The target is an S-type pyocin domain-containing protein from Gammaproteobacteria: MTLSGSRQIPGWSQCIFTLIVLMVKRHTRRFGELEDNKLMIERLEKILTNKLTATDIDKRFYTHEIRELERYRMLGIPDDVNDKSVWNDAHTATLEDFKINEKTQPLYTSEAEDAYIKAELKNSLGSK

The starting design is a 64-residue minibinder: SNLTFEEKQERFKPFLARLMSLLAKKKNGSGKEKKEAQRQIDDHLEKGLSDSYEMIDYSIENIL

Predicted starting complex, target first:
């Protein structure tokens, strides 16, 4: 993507999106190896290398994850700490920031959601 | 607070330049060099992320 304006850094969009992907990875790894996040991050890697065009779902996902990371940091939670009660508060507040209804404006592709469900079912059957 | 976006962008360039340099080291290095580059990337992000959000938000809203 070519940035406009005479003072833009060449490749600014690519550098910023690279940073976005790194920040999303930093935040999501606190939750472990969740299959929905894994598939969404794989999409972002393809978008970064122009092998996939970002959709509204992709944009909602990375925008949400970055604001959620910012909120965790403002709460004093280290980047590598998973705290389930903090997640509920941060996730809900972040959806409210962007006025998102997850039922009509998904953050995950149906493929990512299906992968999460399959992995949860497998773990439930195997871990009992 | 009196800085233009362009002035803030210029102040952010060194952070991005170092990040891109570290990513290149990770891509091009051996196994030990990749691990060290990753540690340096993690440290760079830890120290610099709080200054990043304004630039990222602007870029999401206006450029990406």
């Amino acid at each position: 993507m070519t940035l406009s304006g005479s003072r833009q850094i060449p490749g600014w969009s690519q550098c910023i999106f690279t940073l976005i992907v790194l920040m999303v990875k930093r935040h999501t790894r606190r939750f472990g190896e969740l299959e929905d996040n894994k598939l969404m991050i794989e999409r972002l890697e393809k978008i970064l290398t122009n092998k996939l065009t970002a959709t509204d779902i992709d944009k909602r996902f990375y925008t949400h994850e970055i604001r959620e990371l910012e909120r965790y940091r403002m709460l004093g939670i280290p980047d590598d700490v998973n705290d389930k009660s903090v997640w509920n508060d941060a996730h809900t507040a972040t959806l409210e920031d962007f006025k998102i209804n997850e039922k009509t404006q998904p953050l995950y592709t149906s493929e990512a959601e299906d992968a999460y469900i399959k992995a949860e079912l497998k773990n439930s059957l195997g871990s009992k | 607070s009196n800085l233009t976006f362009e002035e803030k962008q210029e102040r952010f360039k060194p952070f991005l330049a170092r990040l891109m340099s570290l990513l290149a080291k990770k891509k091009n290095g051996s196994g030990k060099e990749k691990k060290e580059a990753q540690r340096q990337i993690d440290d760079h992000l830890e120290k610099g992320l709080s200054d990043s959000y304004e630039m990222i938000d602007y870029s999401i809203e206006n450029i990406l």

The site is largely helical. One target helix presents a hydrophobic strip of Trp12, Cys15, Ile16, Leu19, Ile20, Leu22 and Met23, with the target's charged Arg26, Arg29, Arg67, Glu70 and Arg73 nearby. The binder lays two helices against this surface. All structures and outcomes here are computed predictions, untested by experiment. Each mutant is built from and compared with the reference, meaning the best binder so far, and its mutations carry forward only if it does better.

Does combining E6H, S52T, I63V and L64R improve predicted binding? Binder Glu6 has no stable partner, Ser52 grazes target Leu19, and binder Ile63 and Leu64 brush the area around target Ser13.

Result: No, predicted binding is worse. Arg64 finds no partner, and binder Leu49 and Ile56 come away from target Met23. That lost packing may be the cost, though no single mutation can be blamed.

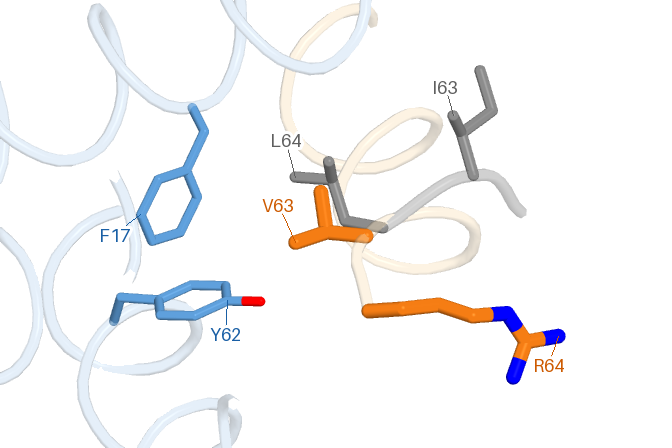
L64R and I63V near target Phe17 and Tyr62, with old side chains in gray, new ones in orange and target residues in blue. The close-ups each come from a single predicted structure, whose polar contacts are dashed; the text follows the consensus of the predictions, so the two can differ.

Gain, loss or no change from L19A, E46Y, I56L and I60V? Binder Leu19, Ile56 and Ile60 all rest on the hydrophobic strip, while Glu46 forms a salt bridge with target Arg26.

Result: A large predicted loss. No reliable bound arrangement emerges. Trimming or reshaping several hydrophobic side chains while removing a charge pair probably takes away too much at once.

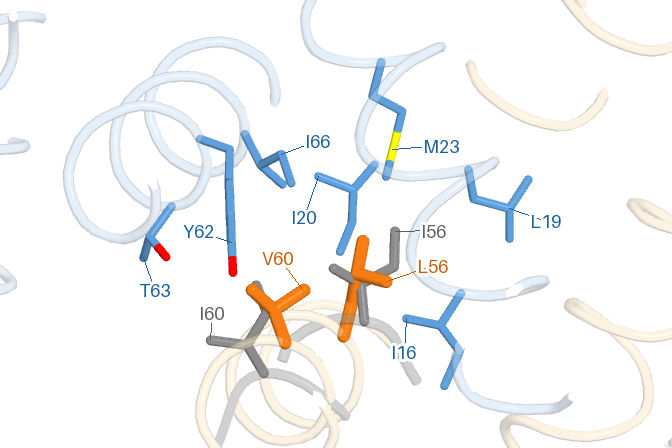
I56L and I60V among target Leu19, Ile20, Met23 and Ile66.

What should Q9R and L16F do to target engagement? Binder Gln9 lies against target Trp12, and binder Leu16 against target Trp12, Cys15 and Leu19.

Result: Probably weaker engagement. Both replacements keep those contacts, and Phe16 adds target Ile16, but binder Leu19 and Ile60 lose some packing. The larger ring may be nudging other side chains off the strip.

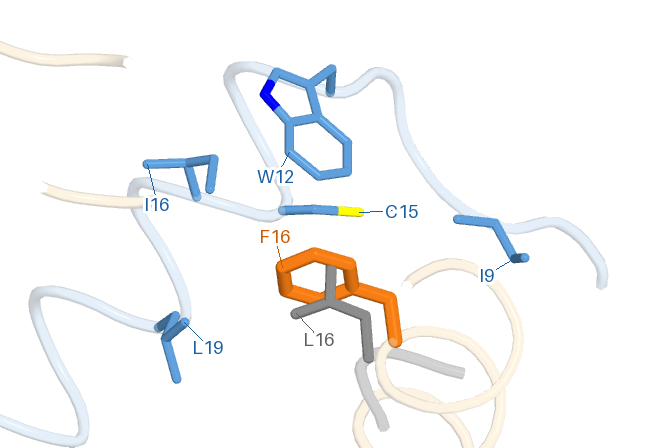
L16F beside target Trp12, Cys15, Ile16 and Leu19.

Does D57W improve predicted binding? Binder Asp57 pairs with target Arg67 and sits near the like charge of target Glu70.

Result: Yes, predicted binding improves, and this becomes the reference. Trp57 lies against target Thr63, Ile66, Arg67 and Phe98 and hydrogen-bonds to Glu70. The indole offers a broad surface and puts a hydrogen-bond donor where there was likely repulsion, which apparently outweighs the salt bridge.

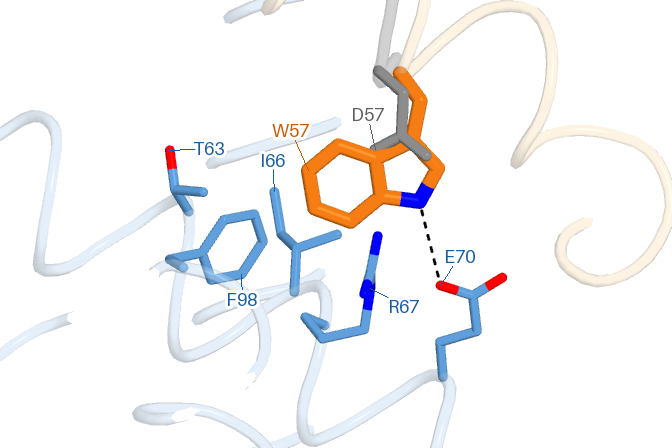
D57W with target Thr63, Ile66, Arg67, Glu70 and Phe98.

Gain, loss or no change from F12L, D42E, L45V and L64F? Binder Phe12 spans target Trp12, Ile16 and Leu19. Binder Asp42 and Leu45 meet target Arg26, and Leu64 touches target Ser13.

Result: A large predicted loss. Glu42 preserves the salt bridges and Phe64 finds new packing around target Phe98, but Leu12 reaches only target Trp12. Losing the ring's coverage of the strip is a plausible cause, though it is not isolated here.

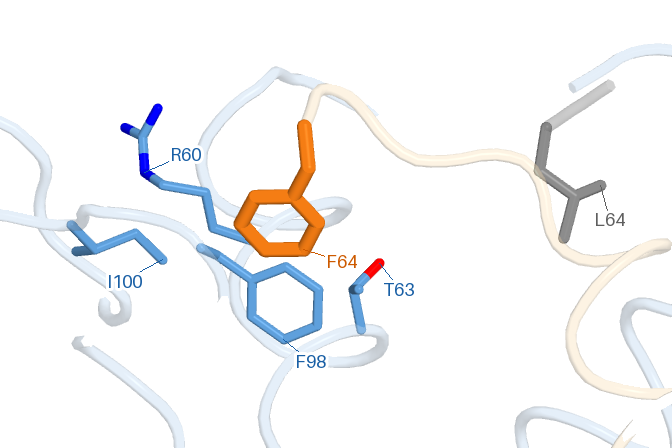
L64F with target Arg60, Thr63, Phe98 and Ile100.

How should L16V, L23F, Y53L and L64F affect engagement? Binder Leu16 and Leu23 sit on the strip, Tyr53 contacts target Met23, Ile66 and Glu70, and binder Leu64 meets target Ser13.

Result: Probably weaker engagement. Val16 no longer reaches target Leu19, Phe23 leaves target Leu22, and Leu53 drops a hydrogen bond to the target backbone. The replacements are all hydrophobic, suggesting that the surface is selective about shape too.

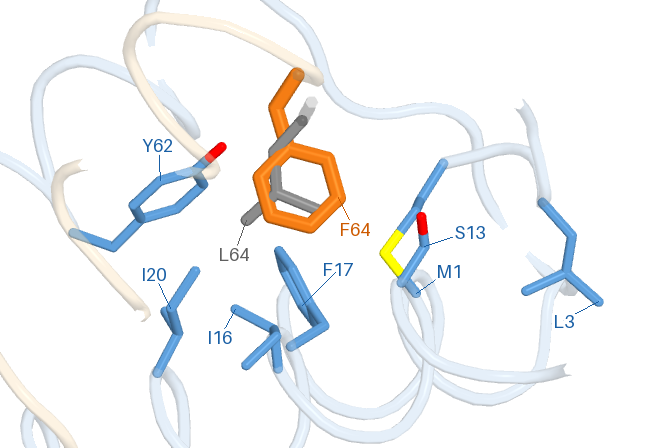
L64F with target Met1, Ser13 and Tyr62.

Do K13W and S50D improve predicted binding? Binder Lys13 leans on target Ile9, while Ser50 only skims target Arg73.

Result: Yes, predicted binding improves, and both mutations join the reference. Trp13 contacts target Ile9 and Trp12, and Asp50 makes a salt bridge with target Arg73. The added packing, the complementary charge or both could be responsible.

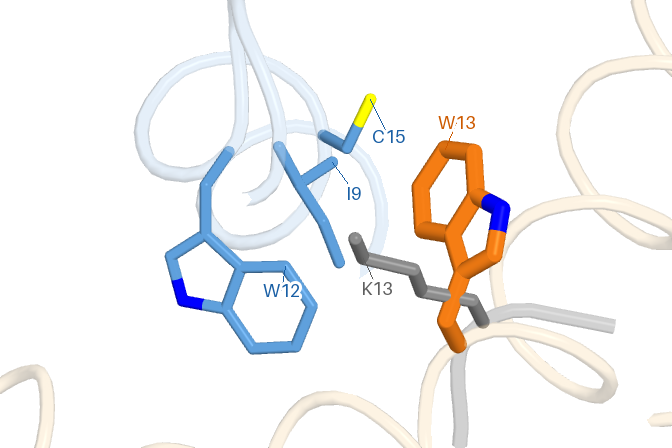
K13W beside target Ile9, Trp12 and Cys15.

Gain, loss or no change from E6S and S59D? Binder Glu6 makes no lasting contact, and Ser59 sits against target Ile16.

Result: A large predicted loss, with no dependable placement of the binder. Asp59 is the likelier culprit, since pressing a carboxylate onto a hydrophobic surface strips away its water without supplying a partner.

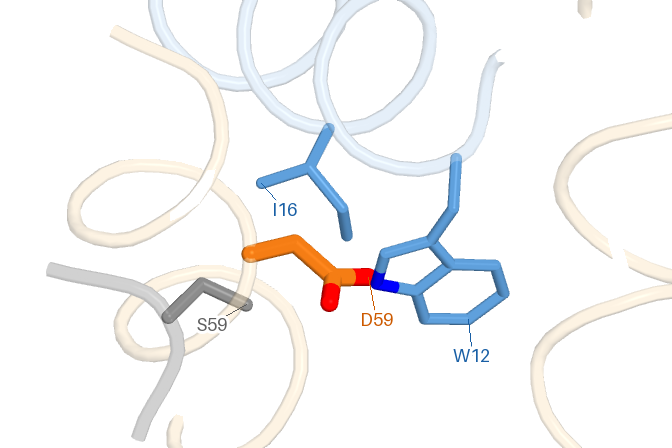
S59D overlaid on the reference pose, near target Trp12 and Ile16.

What should L19I and S52F do to engagement? Binder Leu19 nestles against the target's own Leu19 and Leu22, while binder Ser52 has no regular contact.

Result: Probably no change. Ile19 touches the same leucines more lightly, and Phe52 finds no partner. A similar hydrophobic side chain seems acceptable at binder position 19, even with looser packing.

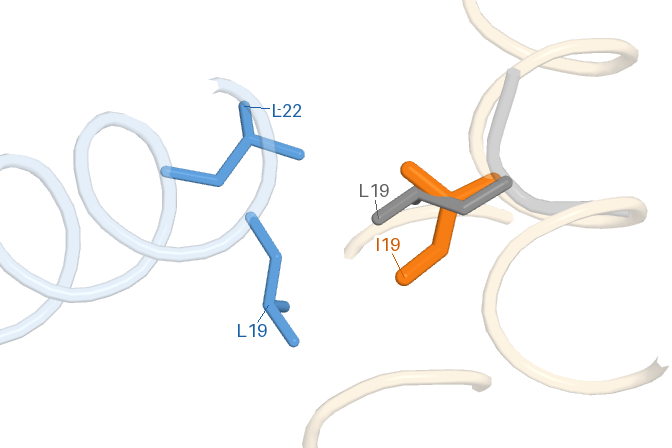
Binder L19I facing target Leu19 and Leu22.

Do L23Y, L49V, I56R and S59A improve predicted binding? Binder Leu23 touches target Leu22, binder Leu49 and Ile56 share target Met23, and Ser59 meets target Ile16.

Result: No, predicted binding is far worse, and the complex cannot be modelled with confidence. Arg56 would put a long, charged side chain into the hydrophobic center, a likely problem, although the other mutations may contribute.

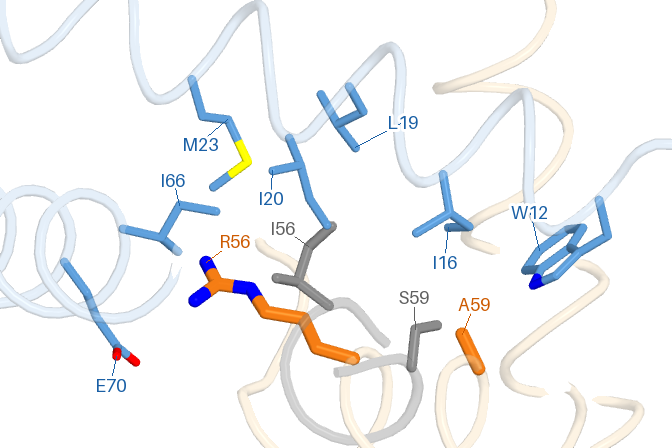
I56R and S59A overlaid on the reference pose, near target Ile16, Leu19 and Met23.

Gain, loss or no change from E6Y, M20L, E46F and Y53I? Binder Glu6 is unpartnered, and Met20 covers target Cys15 and Thr18. Binder Glu46 bonds with target Arg26 and Arg73, and Tyr53 meets target Met23 and Glu70.

Result: A large predicted loss. Leu20 gives up target Thr18, Phe46 loses the polar bonds, and Ile53 leaves target Met23. Tyr6 picks up target Arg7 and Gln8, but this peripheral contact apparently cannot offset losses across the site.

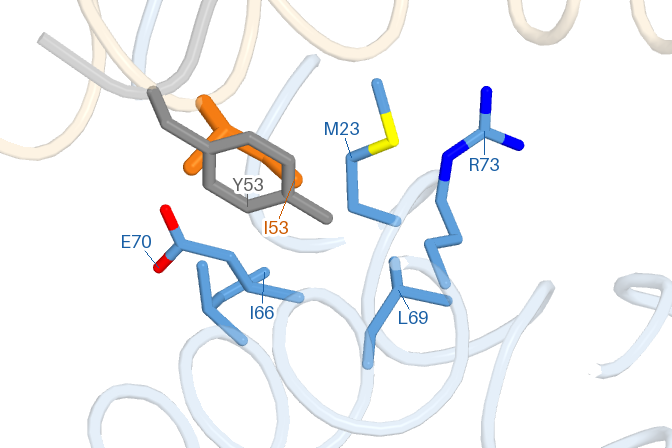
Y53I near target Met23, Glu70 and Arg73.

How should E6D and E10Q affect engagement? Neither binder glutamate has a consistent contact with the target.

Result: Probably no change. Asp6 stays free, and Gln10 just brushes target Gly5 and Ile9. These are mild substitutions at the margin, where there is presumably little to disturb.

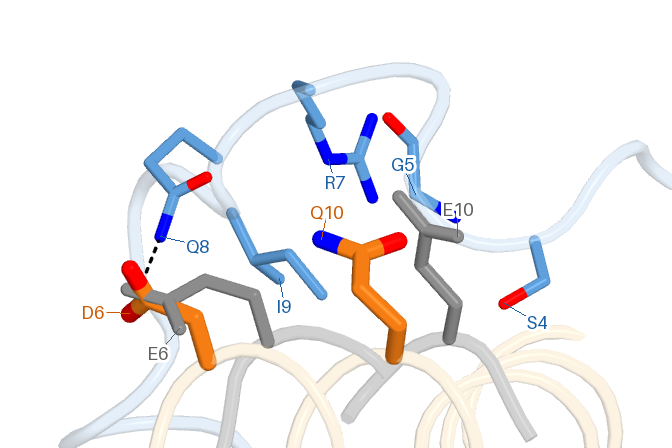
E10Q and E6D with target Gly5, Arg7, Gln8 and Ile9.

Does I56E improve predicted binding? Binder Ile56 is tucked against target Leu19 and Met23.

Result: No, predicted binding is far worse, and no convincing complex forms in the model. This time a single mutation is responsible. Glutamate probably both removes close packing and brings an unpaired charge into a nonpolar environment.

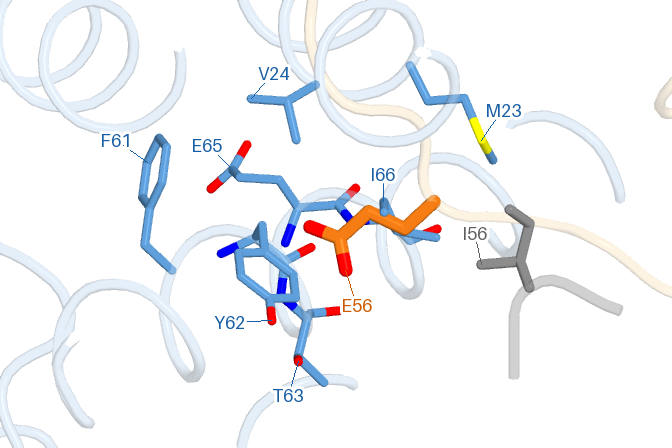
I56E overlaid on the reference pose, near target Met23, Tyr62 and Ile66.

Gain, loss or no change from W13K, S52H, Y53F and L64N? Binder Trp13 rests on target Ile9 and Trp12, Tyr53 on target Met23 and Glu70, and Leu64 on target Ser13 and Ile16. Binder Ser52 is free.

Result: A predicted gain, and all four enter the reference. Asn64 lies against target Lys59 and Tyr62 and hydrogen-bonds to Tyr62 and Thr63, while Phe53 adds packing with target Arg73. Lys13 merely grazes target Ser4, and His52 has no partner. The newly anchored binder tail is an appealing explanation, but the mutations cannot be separated. Trp13 is evidently dispensable in this combination.

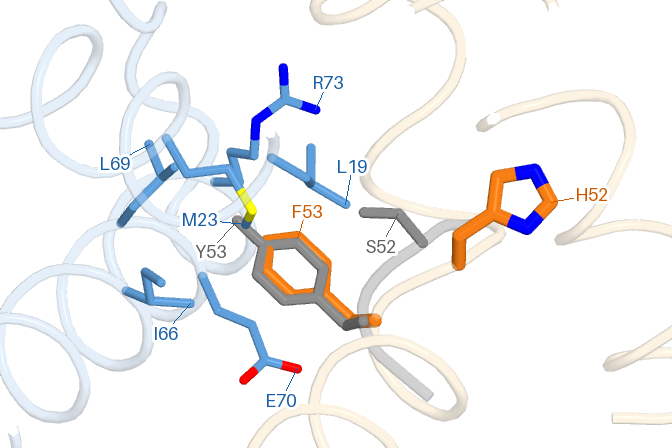
Y53F and S52H near target Leu19, Met23, Glu70 and Arg73.

What should K13Y and I60A do to engagement? Binder Lys13 lightly touches target Ser4, and binder Ile60 fits against target Ile20 and Ile66.

Result: Probably much weaker engagement. Tyr13 gains target Trp12, but Ala60 hardly reaches the surface, and binder Asn64 loses its hydrogen bond to target Thr63. Since position 13 has already accepted a large ring, the gap left by alanine is the likelier cause.

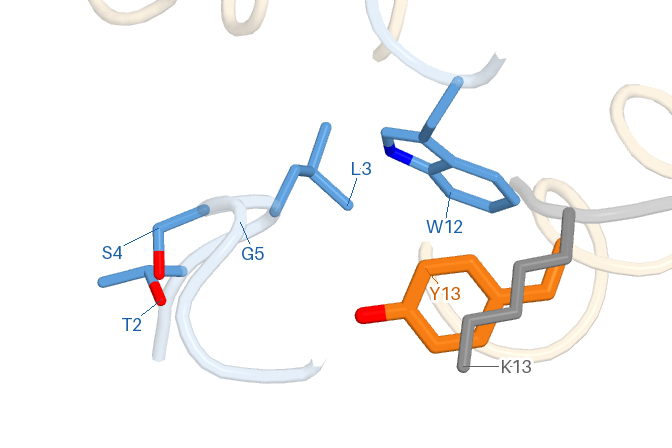
K13Y with target Ser4, Gly5 and Trp12.

Do E10D, K13R, L19D and L23A improve predicted binding? Binder Glu10 and Lys13 make little or no contact, while binder Leu19 and Leu23 both press on target Leu22.

Result: No, predicted binding is far worse. The binder shifts: Asp19 ends up against target Cys15, Arg13 meets target Ile9, and Ala23 loses touch. Exchanging the leucines for a charge and a methyl group probably unseats the first helix.

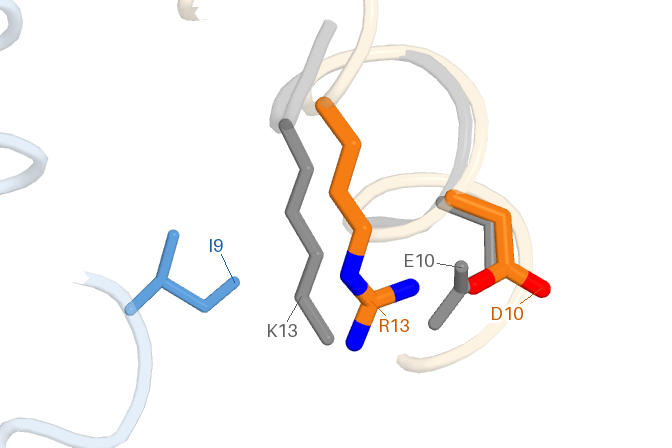
K13R and E10D near target Ile9, with the old binder overlaid on the new pose.

Gain, loss or no change from F53V? Binder Phe53 lies across target Met23, Glu70 and Arg73.

Result: No appreciable predicted change, so Phe53 stays. Val53 only skims target Glu70, while binder Asn64 gains a backbone hydrogen bond with target Lys59. The contacts do not readily explain why losing the ring costs so little.

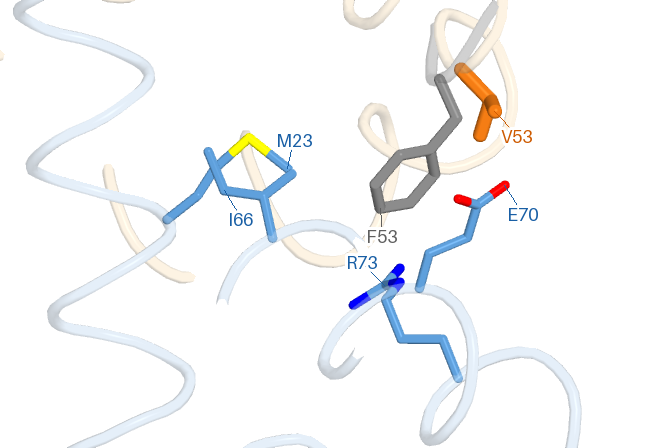
F53V near target Met23, Ile66, Glu70 and Arg73.

How should E46Q affect engagement? In this reference, binder Glu46 makes a backbone hydrogen bond with target Arg73.

Result: Probably no change, and the reference stands. Gln46 keeps that bond and adds one to target Arg26, while binder Asp42 loses its salt bridge to target Arg29. A neutral polar side chain seems sufficient here.

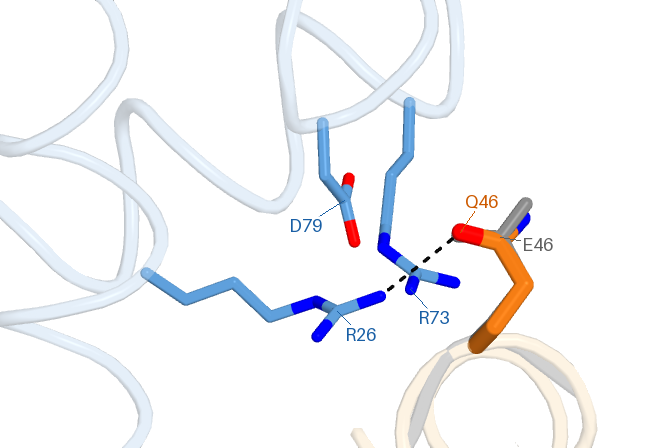
E46Q with target Arg26, Arg73 and Asp79.

The best design overall carries S50D, S52H, Y53F, D57W and L64N, and is predicted to bind far better than the start: SNLTFEEKQERFKPFLARLMSLLAKKKNGSGKEKKEAQRQIDDHLEKGLDDHFEMIWYSIENIN

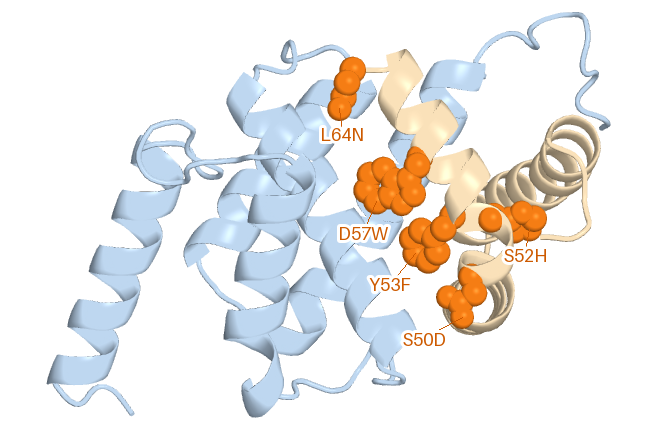
The whole final complex, with the target in pale blue, the binder in pale orange and side chains that differ from the start as orange spheres.

The predictions favor a binder that covers the target's hydrophobic strip with well-fitted nonpolar side chains: Phe12, Leu16, Leu19, Met20 and Leu23 on its first helix, and Leu49, Ile56 and Ile60 on its second. The evidence is most direct for Ile56, since the others change only in groups. Beside this core, tryptophan at binder position 57 is the one individually demonstrated predicted gain, combining broad packing with a hydrogen bond to target Glu70.

Around the rim, the predictions favor polar partners: binder Asp42 for target Arg26 and Arg29, Asp50 for target Arg73, and Asn64 for target Tyr62 and Thr63. Binder positions 6, 10, 13 and 52 allow some variety, 46 accepts glutamine, and 53 accepts valine. The changes to avoid are charge at binder position 56 and probably at 19 and 59, smaller side chains at 12 and 60, and bulky rings at 16 and 23.